User: My target is a DUF2622 domain-containing protein from Cronobacter, possibly just one domain of it.

Target sequence: MFSVRVELRNSETADYTALHEKMKAHGFYQFARFPGSDDFFSLPDAEYVFYNVSGTESVFYVGHLAKNIAQQIRPNPRIVVYEIKDSFQLGLDKF

Starting minibinder: SEEEKEKKKIERIMKKAYELFAKKAKEEGDKKKLKQVEKMYEIYERLGFKTVEELIRFLRFFVPVLGVISEEEFDEFLKKELQ

Modelled complex:
Amino acid sequence: MFSVRVELRNSETADYTALHEKMKAHGFYQFARFPGSDDFFSLPDAEYVFYNVSGTESVFYVGHLAKNIAQQIRPNPRIVVYEIKDSFQLGLDKF
Amino acid sequence: SEEEKEKKKIERIMKKAYELFAKKAKEEGDKKKLKQVEKMYEIYERLGFKTVEELIRFLRFFVPVLGVISEEEFDEFLKKELQ
Repeated sequence: MFSVRVELRNSETADYTALHEKMKAHGFYQFARFPGSDDFFSLPDAEYVFYNVSGTESVFYVGHLAKNIAQQIRPNPRIVVYEIKDSFQLGLDKF
Repeated sequence: SEEEKEKKKIERIMKKAYELFAKKAKEEGDKKKLKQVEKMYEIYERLGFKTVEELIRFLRFFVPVLGVISEEEFDEFLKKELQ
């Protein structure tokens, strides 16, 4: 499973609304479950989780997929991808 | 319309998937997993999907998350429901 953060350049609020819809359509979701709880929590703005069924996906593949989506909205998005080994949250709202 | 047909297909597949996951959670006697299956349905309602493909990605995301069926069992379910 991957954590993905996207920041658009020179953006307006409506751009992030469009980003979230496109990301959702491609399997990037704004909610996650964390160890020690059965609840799903809302991720911070422009942070997503992604799971690939094949299990062969790399941070490189996931990052380029996210970039291909985000650049439809604004050029040269800033993207970071981590493969999740362990996770922790404080202060997130339930989804 | 084609949009209404797609929406009805999404609703049918989601109901069948919910029934499958809930049945498996009940067979395990795991009330915790059953609540998580119910939460999956609530999230589905909140997100709203436009295509069957989007719904299938959503359901496949939940296969390992819920841990009540295997990827192979889910593939068999899809073959049956997408005929």

Where do they meet?

Expert: The target site combines a helical stretch, Lys24 to His26, with strand residue Val49 and loops bearing the aromatics Tyr29, Phe31, Phe40, Tyr51 and Phe95 and the charged Arg33, Asp38 and Asp39. The binder mainly uses its second and third helices. All structures and binding effects here are computed, and none has been tested experimentally.

User: What happens to binding with K32R+P64L+V65E? Binder Lys32, Pro64 and Val65 rest against target Asp38, Tyr51 and Phe40, respectively, and Val65's backbone bonds to target Arg33.

Expert: Predicted binding improves, making this the parent sequence. Arg32 forms a salt bridge with target Asp38, and Leu64 keeps the Tyr51 contact. Glu65 adds a salt bridge to target Arg33 and a hydrogen bond to Tyr51. Charge pairing probably helps, though no edit is isolated.

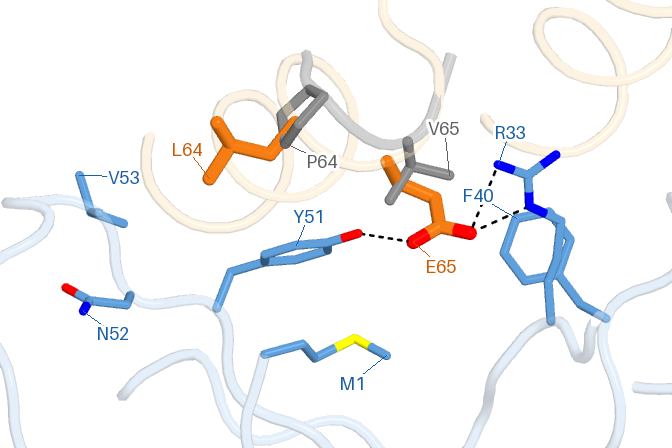
V65E and P64L near target Arg33, Phe40 and Tyr51, with old side chains gray, new ones orange and target residues blue. These views use one predicted model apiece and draw its polar contacts as dashes; a bond that most other predictions lack is treated as absent in the text.

User: Does binding drop after R46Y+F58H+F61Y? Binder Arg46 meets target Phe95, Phe58 meets Tyr29, and Phe61 meets Tyr29, Phe31, Val49 and Tyr51.

Expert: Yes, predicted binding falls sharply, with no reliable pose. Polar groups may suit this hydrophobic patch poorly.

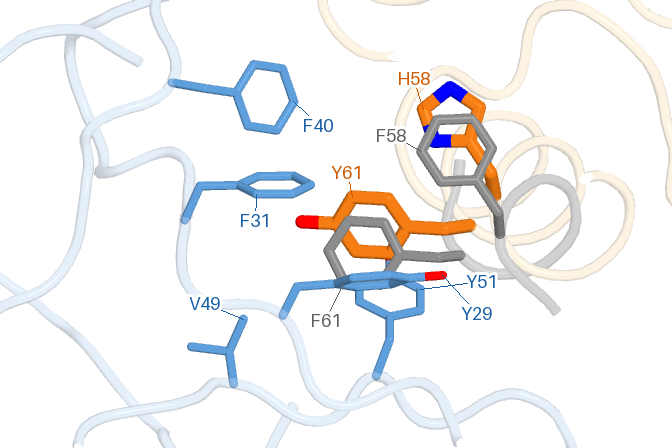
F61Y and F58H near target Tyr29, Phe31 and Tyr51.

User: Rate Q36N+R57K: helps, hurts or neutral? Binder Gln36 hydrogen-bonds to target Arg33 and Asp38, while Arg57 bonds to Ala25's backbone and touches His26.

Expert: It helps in the model and becomes the parent sequence. Asn36 and Lys57 lose those hydrogen bonds but still touch target Asp38 and His26. Binder Lys39 trades target Phe95's backbone for Asp38's and forms a salt bridge with Asp39, which may explain the gain.

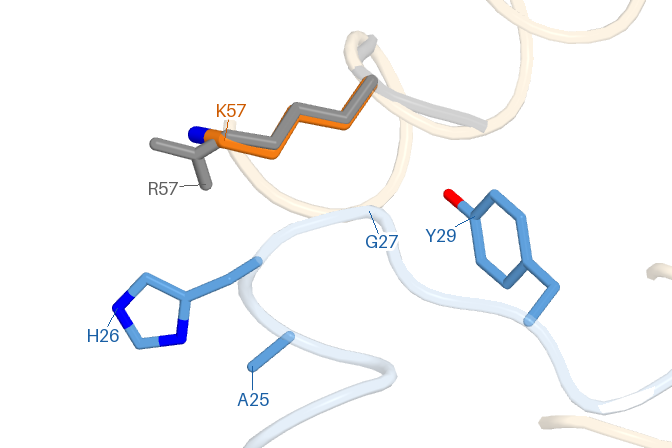
R57K near target Ala25 and His26.

User: How does E3K+K50P affect recognition? Binder Glu3, in the first helix, and Lys50, in a loop, make no lasting target contact.

Expert: Predicted recognition looks essentially the same. Both positions stay off the target, though binder Leu47 picks up target Phe95. The parent sequence stays.

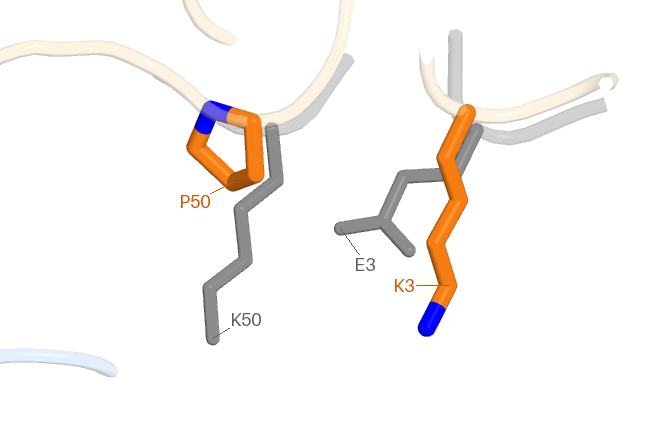
K50P and E3K, with no target residue close enough to draw.

User: Does R32H+F58Y+F61M leave binding intact? Binder Arg32 pairs with target Asp38, and both phenylalanines lie against target Tyr29.

Expert: No, predicted binding is badly impaired. His32 offers only a hydrogen bond, Tyr58 keeps its contacts, and Met61 misses target Val49. Binder Lys39 also lets go of target Asp38 and Asp39, so weaker charge pairing and packing may both contribute.

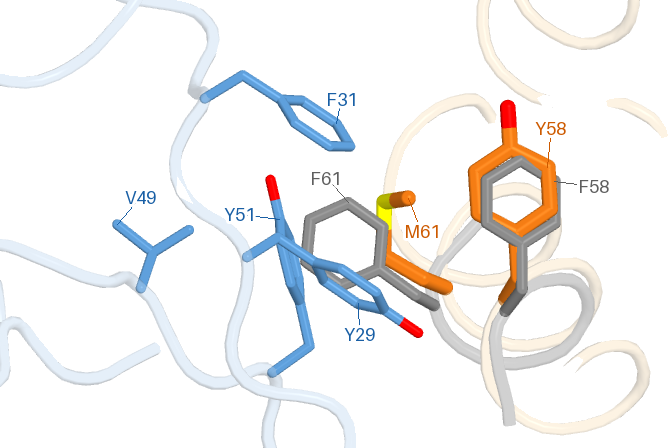
F61M and F58Y near target Tyr29, Phe31 and Val49.

User: What if we go with K7R+K23E+R46K? Of these binder positions, only Arg46 contacts the target, touching Phe95 and bonding to its backbone.

Expert: Predicted binding is roughly unchanged. Lys46 reproduces both interactions, and the first-helix edits stay clear of the target.

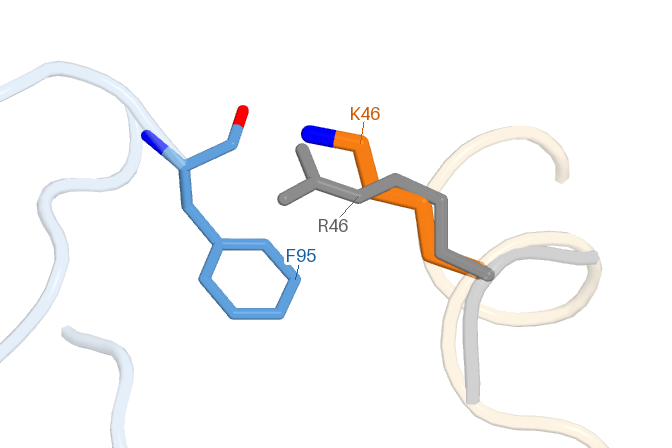
R46K beside target Phe95.

User: Does binding go down with E3K+K26R+R46K? Binder Glu3 and Lys26 are off the interface, and Arg46 holds target Phe95.

Expert: No, it is expected to stay level. Lys46 again holds Phe95, apparently standing in for arginine, though binder Leu47 slips off target Phe31.

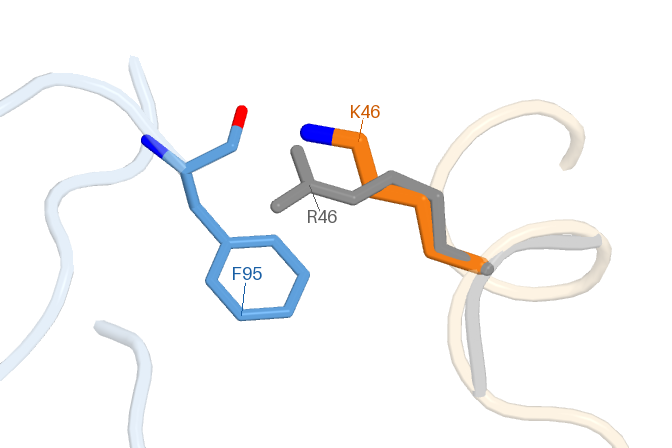
R46K next to target Phe95.

User: How would you rate K50P+S70T? Neither binder loop residue steadily touches the target.

Expert: Neutral, by prediction. Neither replacement reaches the target, and binder Leu47 again gains target Phe95 without evident benefit.

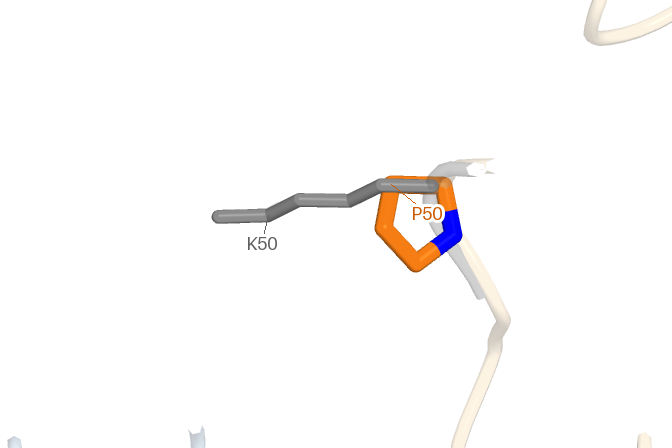
K50P, with no target residue near enough to show.

User: What does L47Y+L64P+F77L do to recognition? Binder Leu47 touches target Lys24 and Phe31, Leu64 touches Tyr51, and Phe77 is away from the interface.

Expert: Predicted recognition suffers. Tyr47 reaches further, to target Tyr29, Gln30 and Phe95, and Pro64 still touches Tyr51. However, binder Glu65 loses its hydrogen bond to Tyr51 and its packing against Arg33 and Phe40, which may outweigh those gains.

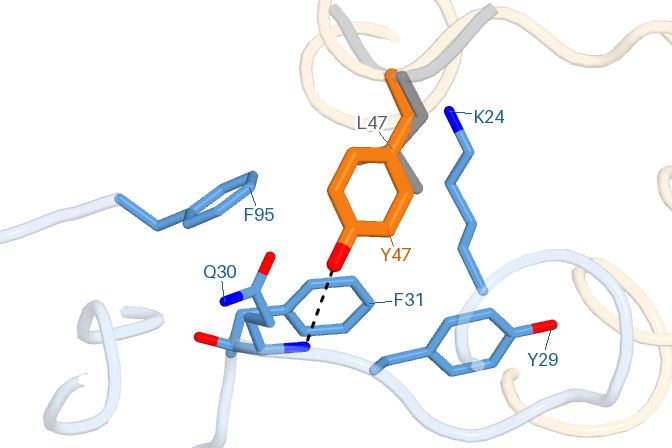
L47Y among target Lys24, Tyr29, Gln30, Phe31 and Phe95.

User: Is binding preserved with R32L+F62L+E71D? Binder Arg32 pairs with target Asp38, Phe62 lies against Phe31 and Phe40, and Glu71 grazes Val53.

Expert: No, it is predicted to be much weaker. Leu32 cannot form the salt bridge, Leu62 only brushes target Phe40, and Asp71 makes no stable contact. Losing both a charge pair and aromatic packing is the likely cost.

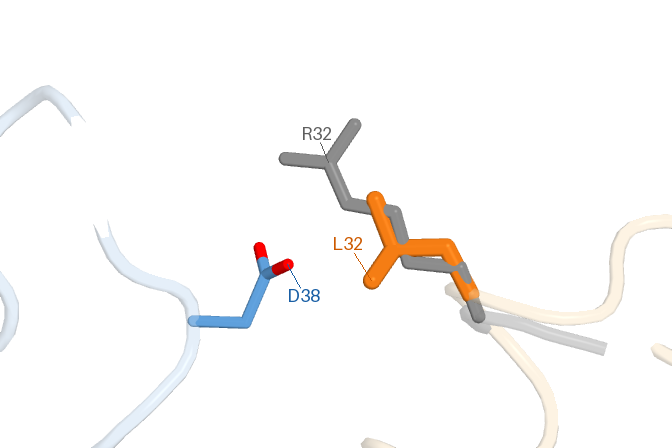
R32L beside target Asp38.

User: What happens with E54W+F62Y? Binder Glu54 rests on target Ala25, and Phe62 on Phe31 and Phe40.

Expert: Modelled binding gets far weaker, and no trustworthy pose emerges. Tryptophan's bulk or a hydroxyl among the target's phenylalanines could be responsible.

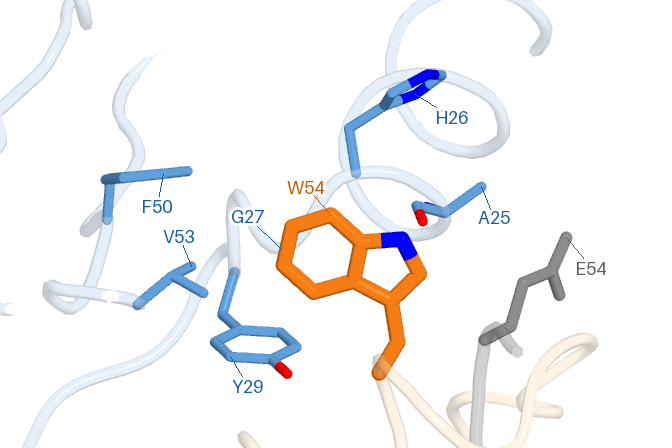
E54W near target Ala25, His26 and Tyr29.

User: Does I43L+K57Y+F58D lower binding? Binder Ile43 touches target Phe31, Phe40 and Phe95, Lys57 touches His26, and Phe58 touches Tyr29.

Expert: Yes, greatly in the prediction, which leaves the pose uncertain. Swapping a ring for a charge beside target Tyr29 is one plausible cause.

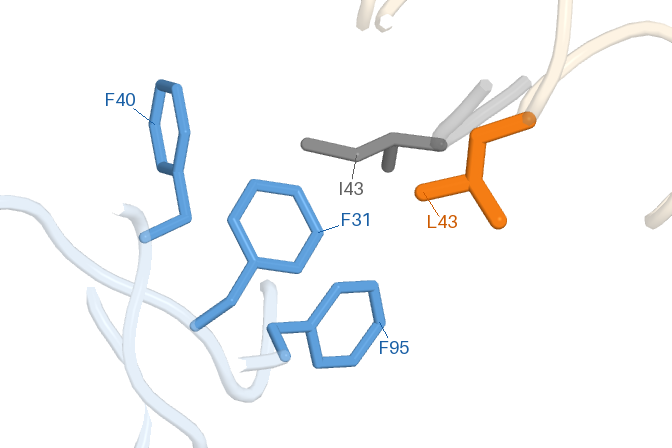
I43L laid onto the parent sequence's pose, near target Phe31, Phe40 and Phe95.

User: Is G48P+F58A helpful, harmful or neutral? The backbone of binder loop residue Gly48 bonds to target Lys24, and Phe58 lies on Tyr29.

Expert: Very harmful, by prediction, with no dependable pose. Proline may distort the loop, while alanine removes the ring that meets target Tyr29.

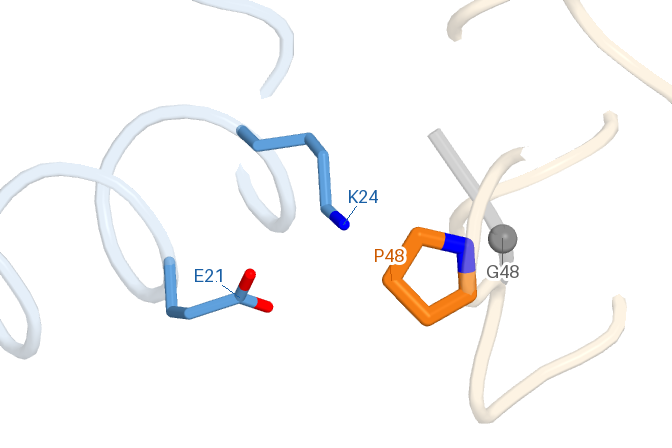
G48P laid onto the parent sequence's pose, near target Glu21 and Lys24.

User: How does recognition respond to R32Q+K57A+F62S? Binder Arg32 pairs with target Asp38, Lys57 touches His26, and Phe62 touches Phe31 and Phe40.

Expert: Predicted recognition suffers greatly. Gln32 loses the salt bridge, Ala57 only skims target Gly27 and Tyr29, and Ser62 has no steady partner. The smaller side chains probably leave the interface underfilled.

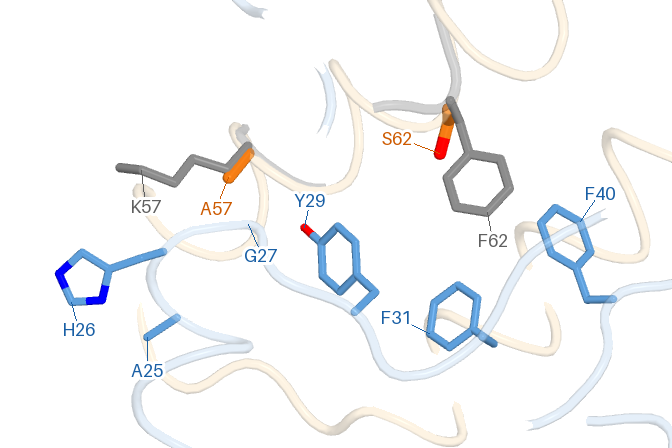
K57A and F62S near target His26, Tyr29, Phe31 and Phe40.

User: Does R46K+S70T leave binding intact? Binder Arg46 holds target Phe95, while Ser70 is off the interface.

Expert: Yes, predicted binding is essentially untouched. Thr70 stays clear, and Lys46 touches Phe95 without the backbone hydrogen bond, suggesting that bond is dispensable.

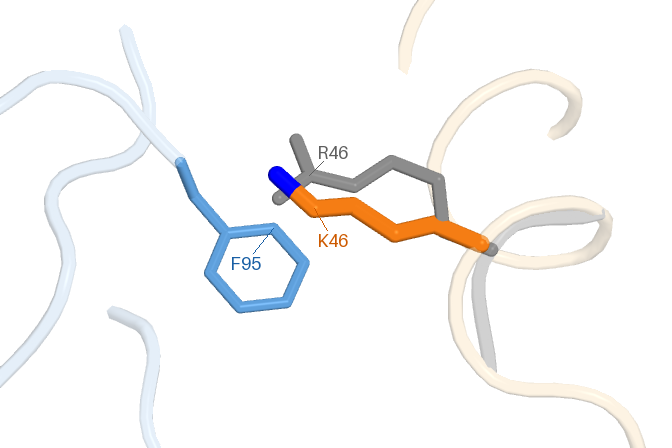
R46K alongside target Phe95.

User: What follows from R32Q+F58D+E65R? Binder Arg32 and Glu65 pair with target Asp38 and Arg33, and Phe58 meets Tyr29.

Expert: Computed binding weakens drastically, with no credible pose. The edits remove both charge pairs and a ring, and Arg65 would likely repel target Arg33.

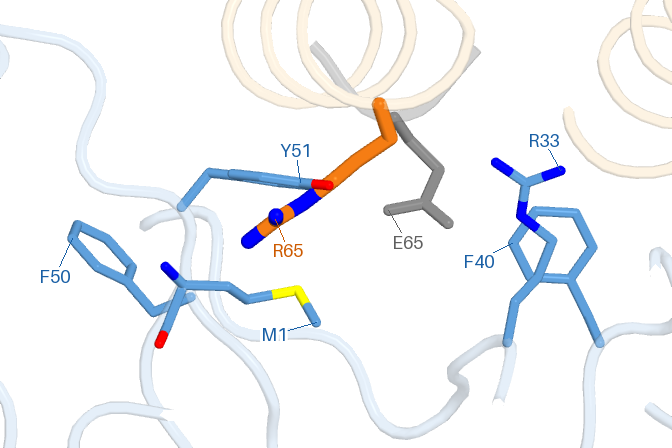
E65R laid onto the parent sequence's pose, near target Arg33, Phe40 and Tyr51.

User: Does binding fall after K39H+F49S+F61I? Binder Lys39 holds target Asp38 and Asp39, Phe49 touches Lys24, and Phe61 sits among Tyr29, Phe31, Val49 and Tyr51.

Expert: Yes, the predicted fall is large. His39 gives up the aspartates, Ser49 loses target Lys24, and Ile61 misses Phe31 and Val49. A new salt bridge from binder Glu54 to target Lys24 apparently cannot compensate.

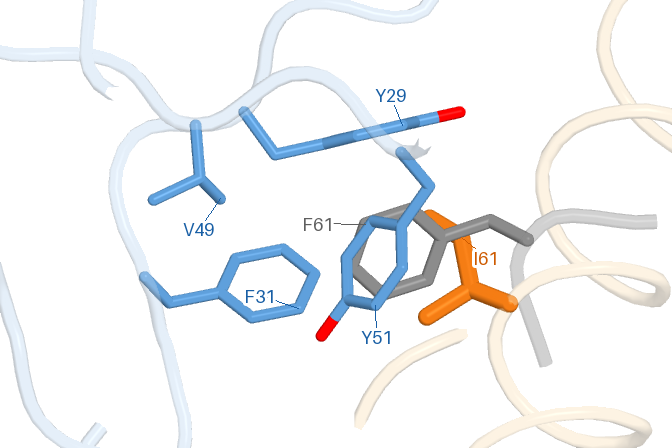
F61I near target Tyr29, Phe31, Val49 and Tyr51.

User: What is your rating of F58W+F61M+E65Q? Both binder phenylalanines meet the target's aromatic patch, and Glu65 bonds to target Arg33 and Tyr51.

Expert: It hurts badly in the model. Trp58 adds target Phe31, but Met61 trades Phe31 and Val49 for Phe40, and Gln65 merely touches Tyr51. Binder Phe62 also loses Phe31. Disturbed packing and the missing salt bridge probably both matter.

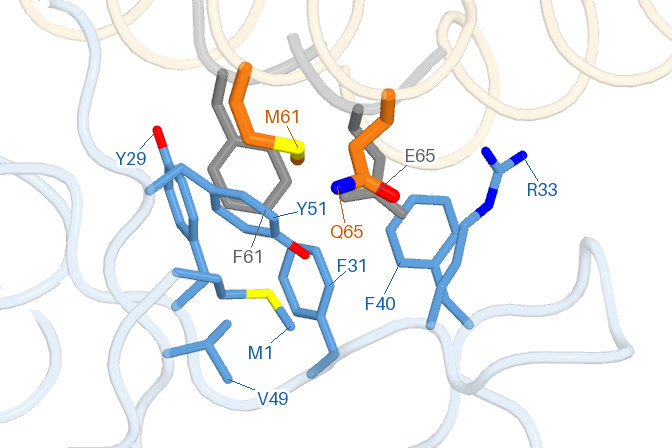
E65Q and F61M near target Phe31, Arg33, Phe40 and Tyr51.

User: Which design comes out best, and what does this target want?

Expert: The best predicted binder carries K32R+Q36N+R57K+P64L+V65E, and its modelled interface is confident.

Final sequence: SEEEKEKKKIERIMKKAYELFAKKAKEEGDKRKLKNVEKMYEIYERLGFKTVEELIKFLRFFVLELGVISEEEFDEFLKKELQ

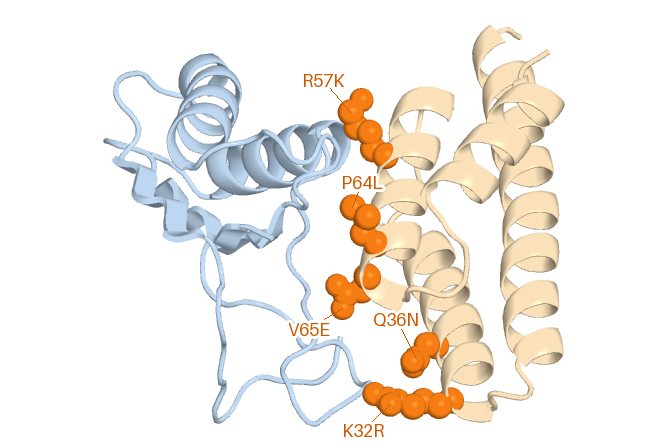
The final complex, with the target pale blue, the binder pale orange and side chains that differ from the start as orange spheres.

The predictions favor a hydrophobic center, with binder Phe58, Phe61 and Phe62, alongside Ile43 and Leu47, covering the target's aromatic patch. Every variant replacing one of those phenylalanines fares far worse, even with another aromatic, although each carries other edits too.

Around that center, they favor matched charges: binder Arg32 and Lys39 for target Asp38 and Asp39, and Glu65 for target Arg33. The best design also has Asn36 by target Asp38, Lys57 by His26, Leu64 on Tyr51, and Gly48 and Phe49 at Lys24. Binder position 46 accepts arginine or lysine, and the edits tried in the first helix or at positions 50 and 70 change little. The predictions argue against shrinking, enlarging or adding polarity to the central rings, and against neutralizing or reversing the paired charges.